# Reshaping a Minibinder for a MarR Family Regulator

A lone tyrosine sits on a helix of the target, surrounded by small hydroxyl-bearing side chains and a border rich in arginine. This patch belongs to a MarR family transcriptional regulator from Streptomyces pseudovenezuelae, and our 91-residue minibinder faces it with its second and third helices.

Target sequence: MQRPWLTPQELRAWRAYRDLTLVLDDALDQQLRRESGLSHLSYSVLVFLSEAPERRLRMTDLAAELKIARTRLSYTVSRMQEAGWVRREDSAGDKRAQMAALTDVGLAVLEDAAPGHAAMVRAAVFDRLTPEQAHTFGEACEIILAGLTGPDRPTLPTELPWRR

Starting binder: DNEVRREFYAARDTFLAAAERAERTGSPGDMAALDAALAEFMYWMEAYDDWLRYHLYTVYGEDESEEYDEFMDVVYEVFDLYFRLRAEARQ

Predicted complex (target, then binder):
């Protein structure tokens, strides 16, 4: 029995989505770097912390939210800490419970950057869509996301990527 | 004991020596050596992180290993030191 193939319409949609995510992520990163001196990752760190209780998250939880390795988050947080935007906080001698906390300076940086970033998102995405298209797009994303994060989500592979 | 672990800690030691020199002198040459040592450290950091996550995935939770805690502690220390020294060198 052959594997089911994507239909021509599904393949077109998939390629459009894949290309959109790559192009949009790059455009948002370039806008933030140009206008605010922030990478998209640094901006995302500020956003997640600003929305967190007491403006702090465990480093492990923040890495999970950003879908990046803890080592990559560590690099980014150390850079942001040197800039004064974020601070790492030890928690009762448990190094795995280290928190990243948003500083007042970091909050101000976020507040200064957010209007321009929102304007870029509106211009790049929502100004190009009708209200019905924007609604349908959001609904489709939510359905797909629920399948990936719910109880029926695909299980992680039992073996790690081949390296040796 | 494995090769990746040994190389990671050797790269940490090389970085710390370069950092000590860069902190003392601040010379362009010592700052360049610091950058090179960081690049070598990051290579072995990624290799050891891959090894640790592979090993721990099959036996323990990734976040519950004393060895992974020690690894991350080193990573934090190296990056914090590097960015402090680069900020000081900028004037």
């Amino acid at each position: 029995m052959q594997r089911p193939w994507l239909t021509p319409q599904e393949l077109r949609a998939w390629r459009a989505y894949r290309d959109l995510t790559l192009v949009l992520d790059d455009a948002l990163d370039q806008q933030l770097r140009r206008e605010s001196g922030l990478s998209h990752l640094s901006y995302s760190v500020l956003v997640f912390l600003s929305e967190a209780p007491e403006r702090r998250l465990r480093m492990t939880d923040l890495a999970a939210e950003l879908k990046i390795a803890r080592t990559r988050l560590s690099y980014t947080v150390s850079r942001m800490q040197e800039a004064g935007w974020v601070r790492r906080e030890d928690s009762a001698g448990d190094k795995r419970a280290q928190m990243a906390a948003l500083t007042d300076v970091g909050l101000a940086v976020l507040e200064d950057a957010a209007p321009g970033h929102a304007a870029m998102v509106r211009a790049a995405v929502f100004d190009r869509l009708t209200p019905e298209q924007a609604h349908t797009f959001g609904e489709a994303c939510e359905i797909i996301l629920a399948g990936l994060t719910g109880p029926d989500r695909p299980t992680l592979p039992t073996e790690l990527p081949w390296r040796r | 004991d494995n090769e990746v672990r040994r190389e990671f800690y050797a790269a940490r030691d090389t970085f710390l020596a370069a950092a000590e020199r860069a902190e003392r002198t601040g010379s362009p040459g010592d700052m360049a050596a610091l950058d090179a040592a960081l690049a070598e450290f990051m290579y072995w950091m990624e290799a050891y992180d891959d090894w640790l996550r592979y090993h721990l995935y099959t036996v323990y939770g990734e976040d519950e290993s004393e060895e992974y805690d020690e690894f991350m502690d080193v990573v934090y220390e190296v990056f914090d030191l590097y960015f402090r020294l680069r900020a000081e060198a900028r004037q």

All structures here are computed, and every change in binding is a model's estimate of the interface, never a measurement. Each mutant is built on the parent, the best design so far, and compared with it. Target residues are always marked as such; all others are the binder's.

## Phenylalanine in place of Leu52, aspartate in place of Glu62

Suppose we introduce these swaps. What happens to binding?

Result: Predicted binding increases, and this mutant becomes the parent.

Position 52 is on helix 2 and position 62 is in the following loop. Neither keeps steady contact with the target, before or after. The binder's pose shifts, but the contacts do not explain the gain, and neither swap can claim it alone.

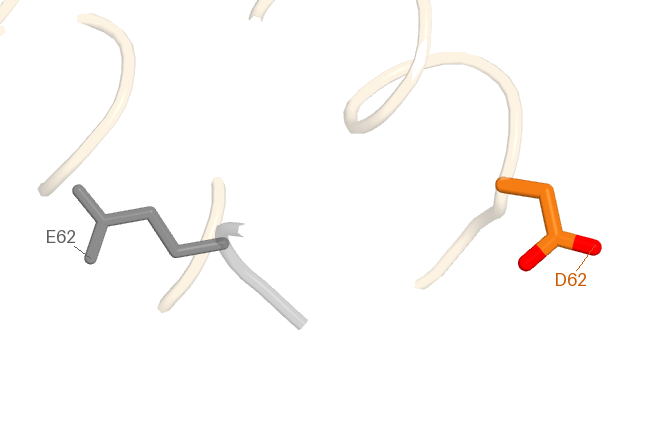
Aspartate in place of Glu62, with the old binder laid onto the new pose and no target residue near enough to draw; close-ups show old side chains gray, new ones orange and target residues blue. These views use one predicted model apiece and draw its polar contacts as dashes; some don't hold up in repeat predictions, and the text doesn't count them.

## Tyrosine in place of Leu38, glutamine in place of Met42, leucine in place of Asp49, methionine in place of Phe83

Does this set improve, impair or maintain binding?

Result: It likely impairs binding severely, and the model cannot place the mutant with confidence.

In the parent, Met42 and Phe83 pack against target Tyr75, Leu38 grazes it, and Asp49 rests on target Thr71. Making Met42 polar while removing the ring at 83 plausibly spoils the tyrosine's greasy surroundings, though any of the swaps could contribute.

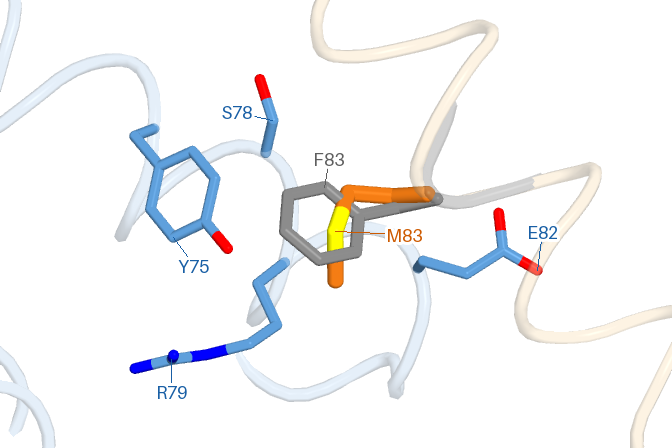
Methionine in place of Phe83, laid onto the parent's pose, with target Tyr75, Ser78, Arg79 and Glu82.

## Histidine in place of Asp49, leucine in place of Ala87

True or false: this pair makes a weaker binder.

Result: True, it is predicted to be far weaker, with no reliable docking.

Asp49 on helix 2 meets target Thr71, and Ala87 on helix 3 meets target Glu82. Both replacements are larger, so crowding at either end of the interface is possible. Histidine also gives up a negative charge near a largely positive site.

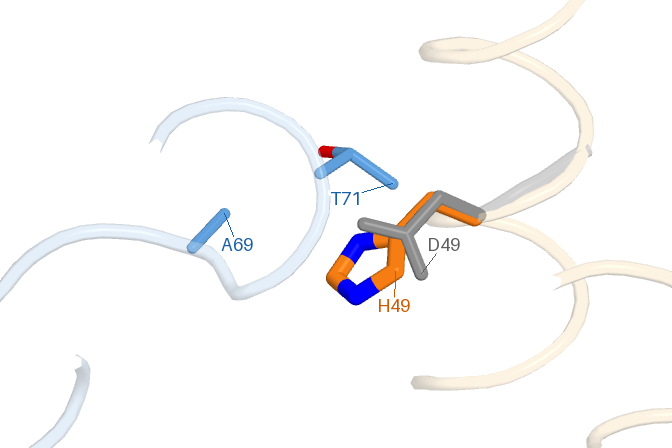
Histidine in place of Asp49, laid onto the parent's pose, with target Ala69 and Thr71.

## Valine in place of Met42, methionine in place of Phe79

Before these go on an order sheet, do they hurt binding?

Result: Yes, predicted binding suffers badly, and the binder's position becomes uncertain.

Met42 and Phe79 reach target Tyr75 from different helices, and Phe79 also covers target Ser74. Valine is shorter than methionine, and methionine lacks a flat ring, so together they may leave the tyrosine poorly enclosed.

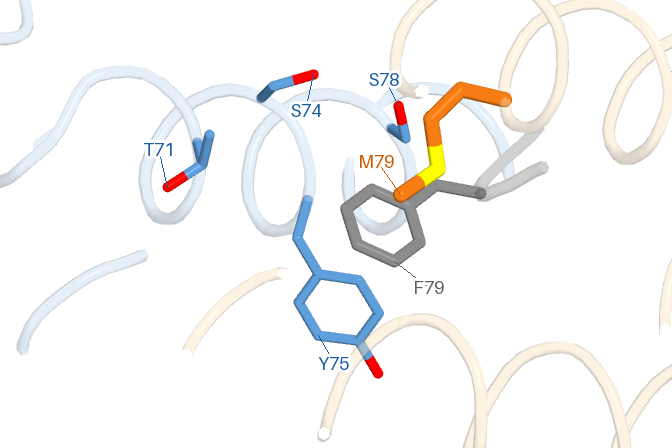
Methionine in place of Phe79, with target Thr71, Ser74, Tyr75 and Ser78.

## Tyrosine in place of Phe71, threonine in place of Asp80

Does binding to the target drop?

Result: Yes, it drops steeply in the prediction, leaving no trustworthy complex.

Both positions lie on helix 3. Asp80 forms a hydrogen bond to target Ser78 and a salt bridge with target Arg88, and neutral threonine cannot supply that charge. Tyrosine, meanwhile, adds a hydroxyl to the ring packed against target Thr71. Either could be costly.

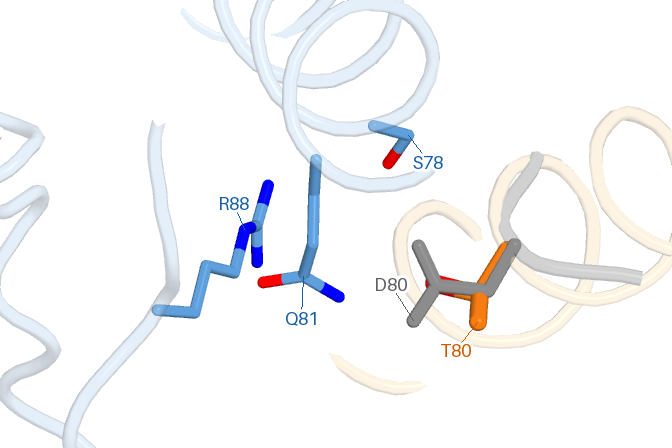
Threonine in place of Asp80, with target Ser78, Gln81 and Arg88.

## Tyrosine in place of Phe79, tryptophan in place of Asp80

What is the impact on binding strength?

Result: Computed binding strength decreases greatly, and no convincing pose emerges.

Tryptophan puts a large neutral ring where a small acid pairs with target Arg88. Next door, the added hydroxyl may fit poorly against target Ser74 and Tyr75. Losing the acid is again a suspect, but again it has company.

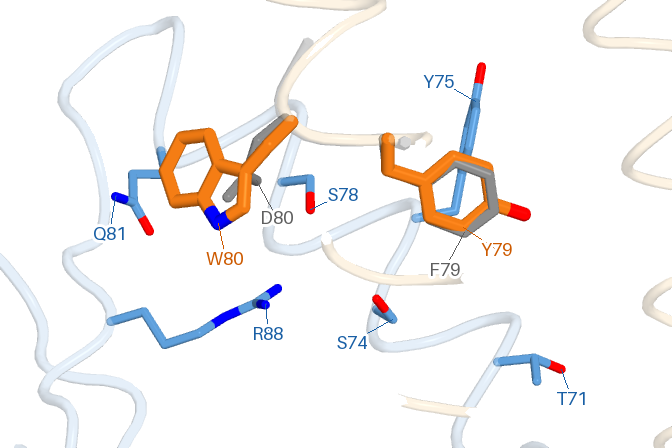
Tyrosine in place of Phe79 and tryptophan in place of Asp80, with target Thr71, Ser74, Tyr75, Ser78, Gln81 and Arg88.

## Threonine in place of Tyr76

Suppose we make this swap alone. How does binding respond?

Result: Binding increases in the model, and we have a new parent.

Tyr76, midway along helix 3, lies against target Ser74, Arg88 and Gln98. Threonine gives up target Gln98, keeps its packing on target Arg88, and forms a hydrogen bond to target Ser74. A hydroxyl held close to the backbone seems to suit this polar spot better than a long aromatic side chain.

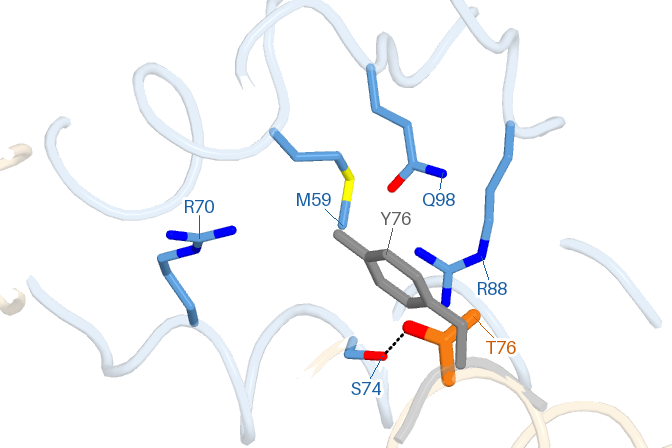
Threonine in place of Tyr76, with target Met59, Arg70, Ser74, Arg88 and Gln98.

## Arginine in place of Tyr68

Is binding improved, impaired or maintained?

Result: It is likely impaired, and heavily; the model finds no dependable placement.

Tyr68, early in helix 3, only brushes target Arg70, so there is little packing to lose. The likelier trouble is the positive charge brought next to another arginine. Even a light contact can mark a sensitive position.

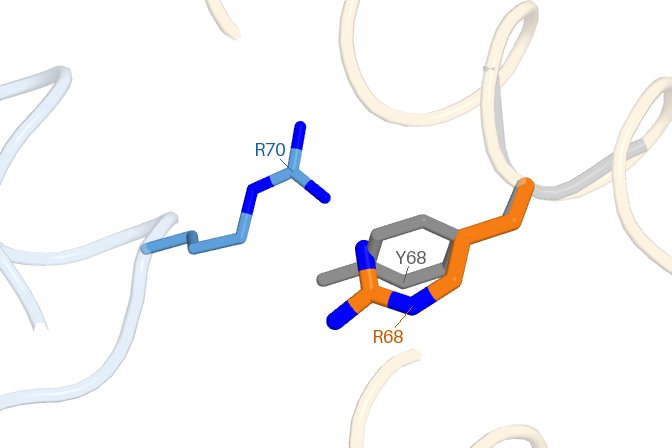
Arginine in place of Tyr68, laid onto the parent's pose, with target Arg70.

## Asparagine in place of His55, aspartate in place of Glu64

True or false: these swaps weaken binding.

Result: False; predicted binding barely shifts, and the parent stays.

Position 55, at the end of helix 2, has no lasting target contact with either side chain. In the loop, aspartate keeps the charge of Glu64 and its glancing touch on target Arg96, so the target sees little difference.

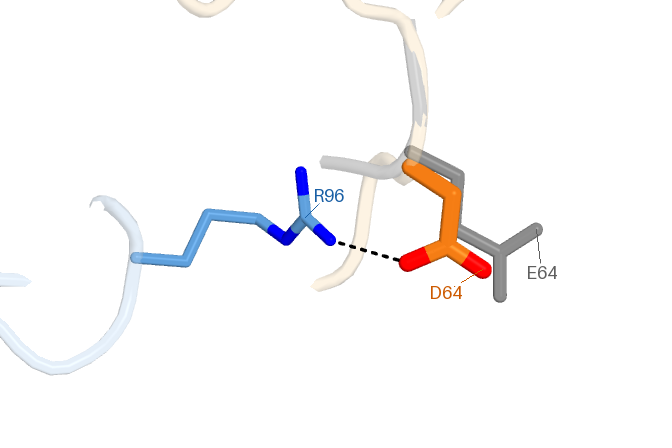
Aspartate in place of Glu64, with target Arg96.

## Alanine in place of Met45, glutamate in place of Asp49, leucine in place of Phe83, histidine in place of Arg84

Would ordering this mutant cost us binding?

Result: Yes, binding is expected to suffer greatly, with no credible docking.

Met45 and Asp49 both press on target Thr71; one shrinks and the other lengthens. Leucine removes the ring spanning target Tyr75, Ser78, Arg79 and Glu82, while Arg84 only skims that glutamate. Lost packing is a reasonable guess, but we cannot divide the blame.

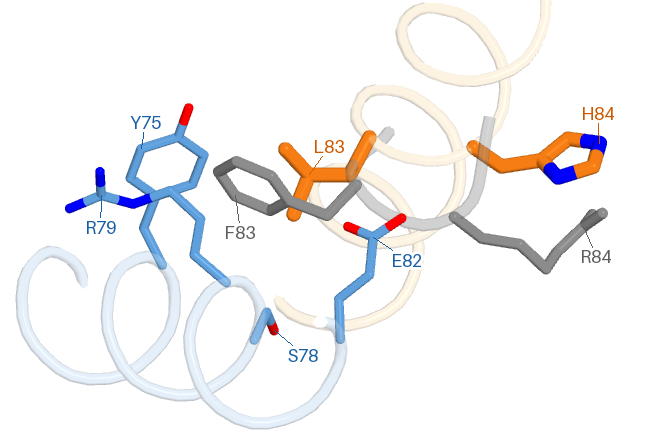
Leucine in place of Phe83 and histidine in place of Arg84, with target Tyr75, Ser78, Arg79 and Glu82.

## Tyrosine in place of Phe83

Does binding fall?

Result: Yes, the prediction falls sharply.

The new ring still meets target Ser78, Arg79 and Glu82 but loses target Tyr75, and Phe79 comes away from target Ser74. Met45 gains contact with target Tyr75 and Asp49 a hydrogen bond to target Thr71, without making up the loss. One extra hydroxyl appears enough to unsettle a close fit.

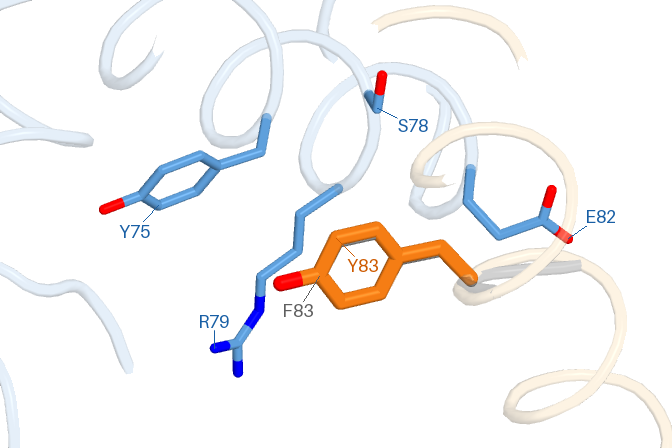
Tyrosine in place of Phe83, with the old binder laid onto the new pose, beside target Tyr75, Ser78, Arg79 and Glu82.

## Methionine in place of Asp73, proline in place of Phe79

How does this pair affect binding strength?

Result: Predicted binding strength decreases.

Methionine forfeits the salt bridge from Asp73 to target Lys95. Proline still touches target Tyr75 but no longer target Ser74, and it may strain helix 3, since it cannot donate a backbone hydrogen bond. New contacts from Asp49 and Val75 to target Thr71 do not compensate.

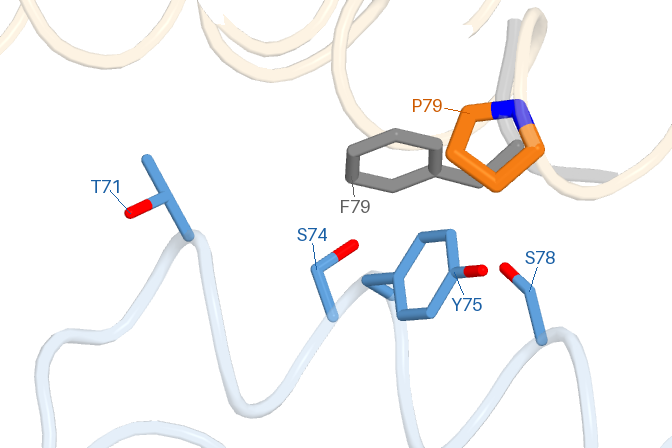
Proline in place of Phe79, with target Thr71, Ser74, Tyr75 and Ser78.

## Leucine in place of Met45, histidine in place of Asp49, tryptophan in place of Glu64, methionine in place of Phe79

Suppose these go in together. What becomes of binding?

Result: Modelled binding decreases drastically, and the pose is left in doubt.

The swaps at 45 and 49 alter the packing on target Thr71, and Phe79 loses its ring beside target Tyr75. Two acids also disappear, including the one grazing target Arg96. Both shape and charge may suffer.

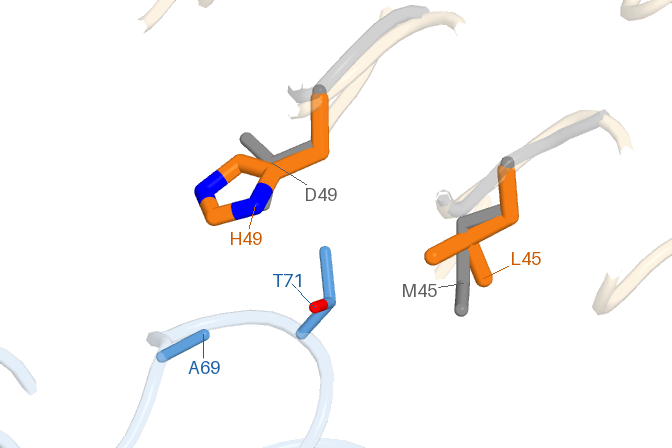
Histidine in place of Asp49 and leucine in place of Met45, laid onto the parent's pose, with target Ala69 and Thr71.

## Phenylalanine in place of Tyr43

Will this improve, impair or maintain binding?

Result: It likely maintains binding, so we keep the parent.

Although it neighbors Met42 on helix 2, position 43 makes no consistent target contact with either ring. Its hydroxyl seems to matter little to the interface.

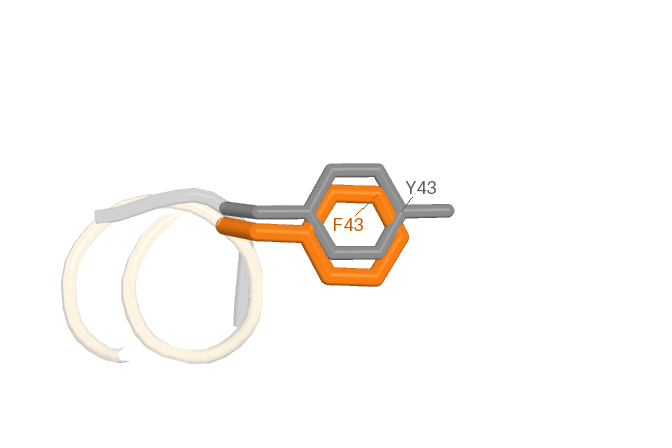
Phenylalanine in place of Tyr43, with no target residue near enough to draw.

## Glycine in place of Leu56, valine in place of Thr58, aspartate in place of Tyr60, aspartate in place of Glu64

True or false: this mutant is the weaker binder.

Result: False, it is predicted to be stronger, and it becomes the parent.

All these swaps lie in the loop between helices 2 and 3. Asp64 trades a faint touch on target Arg96 for a salt bridge with target Arg70, and Asp60 now brushes target Thr60 and Arg70. Asp62, carried from the first mutant, pairs with target Arg58, although Asp73 loses its bridge to target Lys95.

Positions 56 and 58 make no steady contact, but glycine's flexibility may help the acidic loop settle against the arginines. Aspartate at 64 accompanied no gain earlier, so the credit stays with the combination.

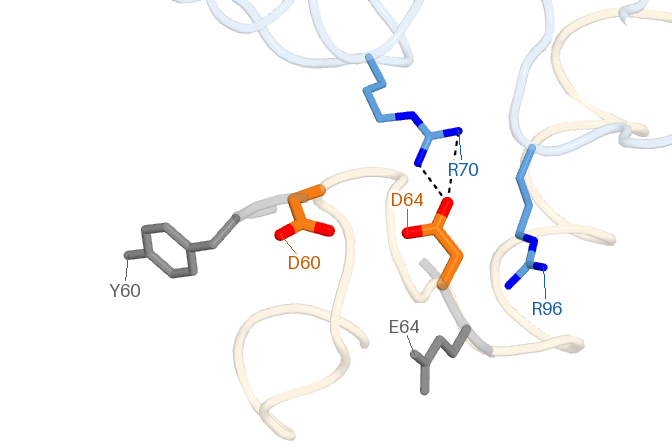
Aspartate in place of both Glu64 and Tyr60, with target Arg70 and Arg96.

## Leucine in place of Met45, serine in place of Val75, glutamine in place of Asp80, leucine in place of Phe83

Before we order it, does this set hurt binding?

Result: Yes, predicted binding suffers severely, and the model settles on no firm pose.

Glutamine can form hydrogen bonds but lacks the charge that pairs Asp80 with target Arg88, and leucine again removes the ring beside target Tyr75. These are the chief suspects, though Met45 on target Thr71 and Val75 at the edge of target Ser74 may also matter.

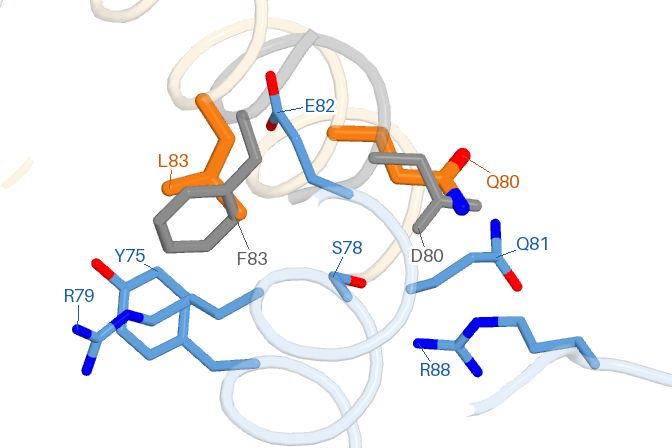
Leucine in place of Phe83 and glutamine in place of Asp80, with target Tyr75, Ser78, Arg79, Gln81, Glu82 and Arg88.

## Isoleucine in place of Phe83

Does binding go down?

Result: Yes, computed binding goes down a long way.

Isoleucine touches the same target residues as phenylalanine: Tyr75, Ser78, Arg79 and Glu82. Yet Met42 loses target Tyr75, and Asp80 loses its salt bridge with target Arg88. Considering the tyrosine mutant too, we can infer that neither greasiness nor a ring suffices; phenylalanine's exact shape seems to keep its neighbors seated.

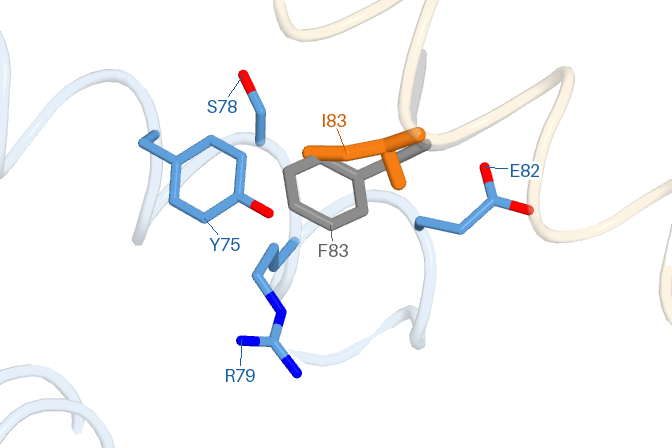
Isoleucine in place of Phe83, with target Tyr75, Ser78, Arg79 and Glu82.

## Glutamate in place of Asp64, aspartate in place of Tyr68

What do these swaps do to binding strength?

Result: Predicted binding strength is essentially unaffected, and the parent stands.

Position 64 leaves target Arg70 and merely grazes target Arg96. Asp68 and Asp49 now form salt bridges with target Arg70, Phe71 packs against it, and Asp73 regains target Lys95. Against this, Asp62 loses target Arg58, Met72 loses target Thr71, and Thr76 loses its hydrogen bond to target Ser74. The exchanges appear to cancel.

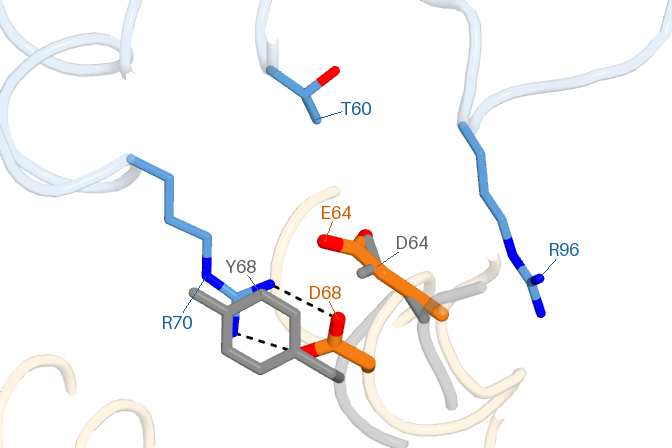
Glutamate in place of Asp64 and aspartate in place of Tyr68, with target Thr60, Arg70 and Arg96.

## What the target asks of a binder

The best design carries Phe52, Gly56, Val58, Asp60, Asp62, Asp64 and Thr76. Its modelled interface is confident, and it is predicted to bind far better than the start.

Final binder: DNEVRREFYAARDTFLAAAERAERTGSPGDMAALDAALAEFMYWMEAYDDWFRYHGYVVDGDDDSEEYDEFMDVVTEVFDLYFRLRAEARQ

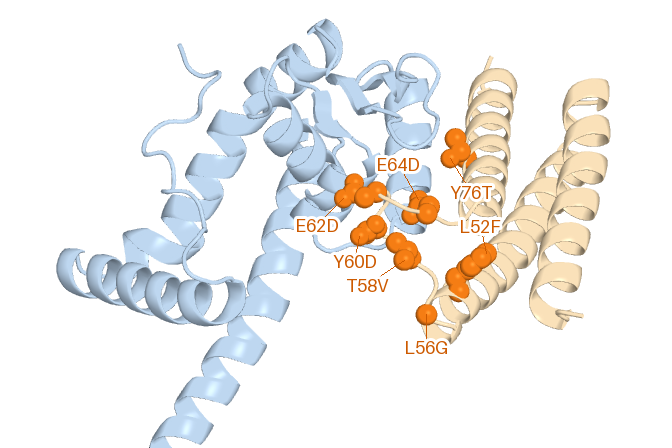
The final complex, with the target pale blue, the binder pale orange, and side chains that differ from the start as orange spheres.

The predictions favor nonpolar packing around target Tyr75 from Met42, Phe79 and Phe83, with the clearest evidence for phenylalanine at 83. Met45, Asp49, Phe71 and Met72 surround target Thr71, and small Ala87 meets target Glu82. Position 76 favors a short hydroxyl-bearing side chain that reaches target Ser74.

At the positive border, the predictions favor acids: Asp80 for target Arg88 and Ser78, Asp62 for target Arg58, and Asp64 for target Arg70, which also hydrogen-bonds to the backbone of Val59.

They argue against a positive charge at 68 and against tyrosine or isoleucine at 83. Replacing Met42, Met45, Asp49, Phe79 or Asp80 also looks risky, though those positions change only alongside others.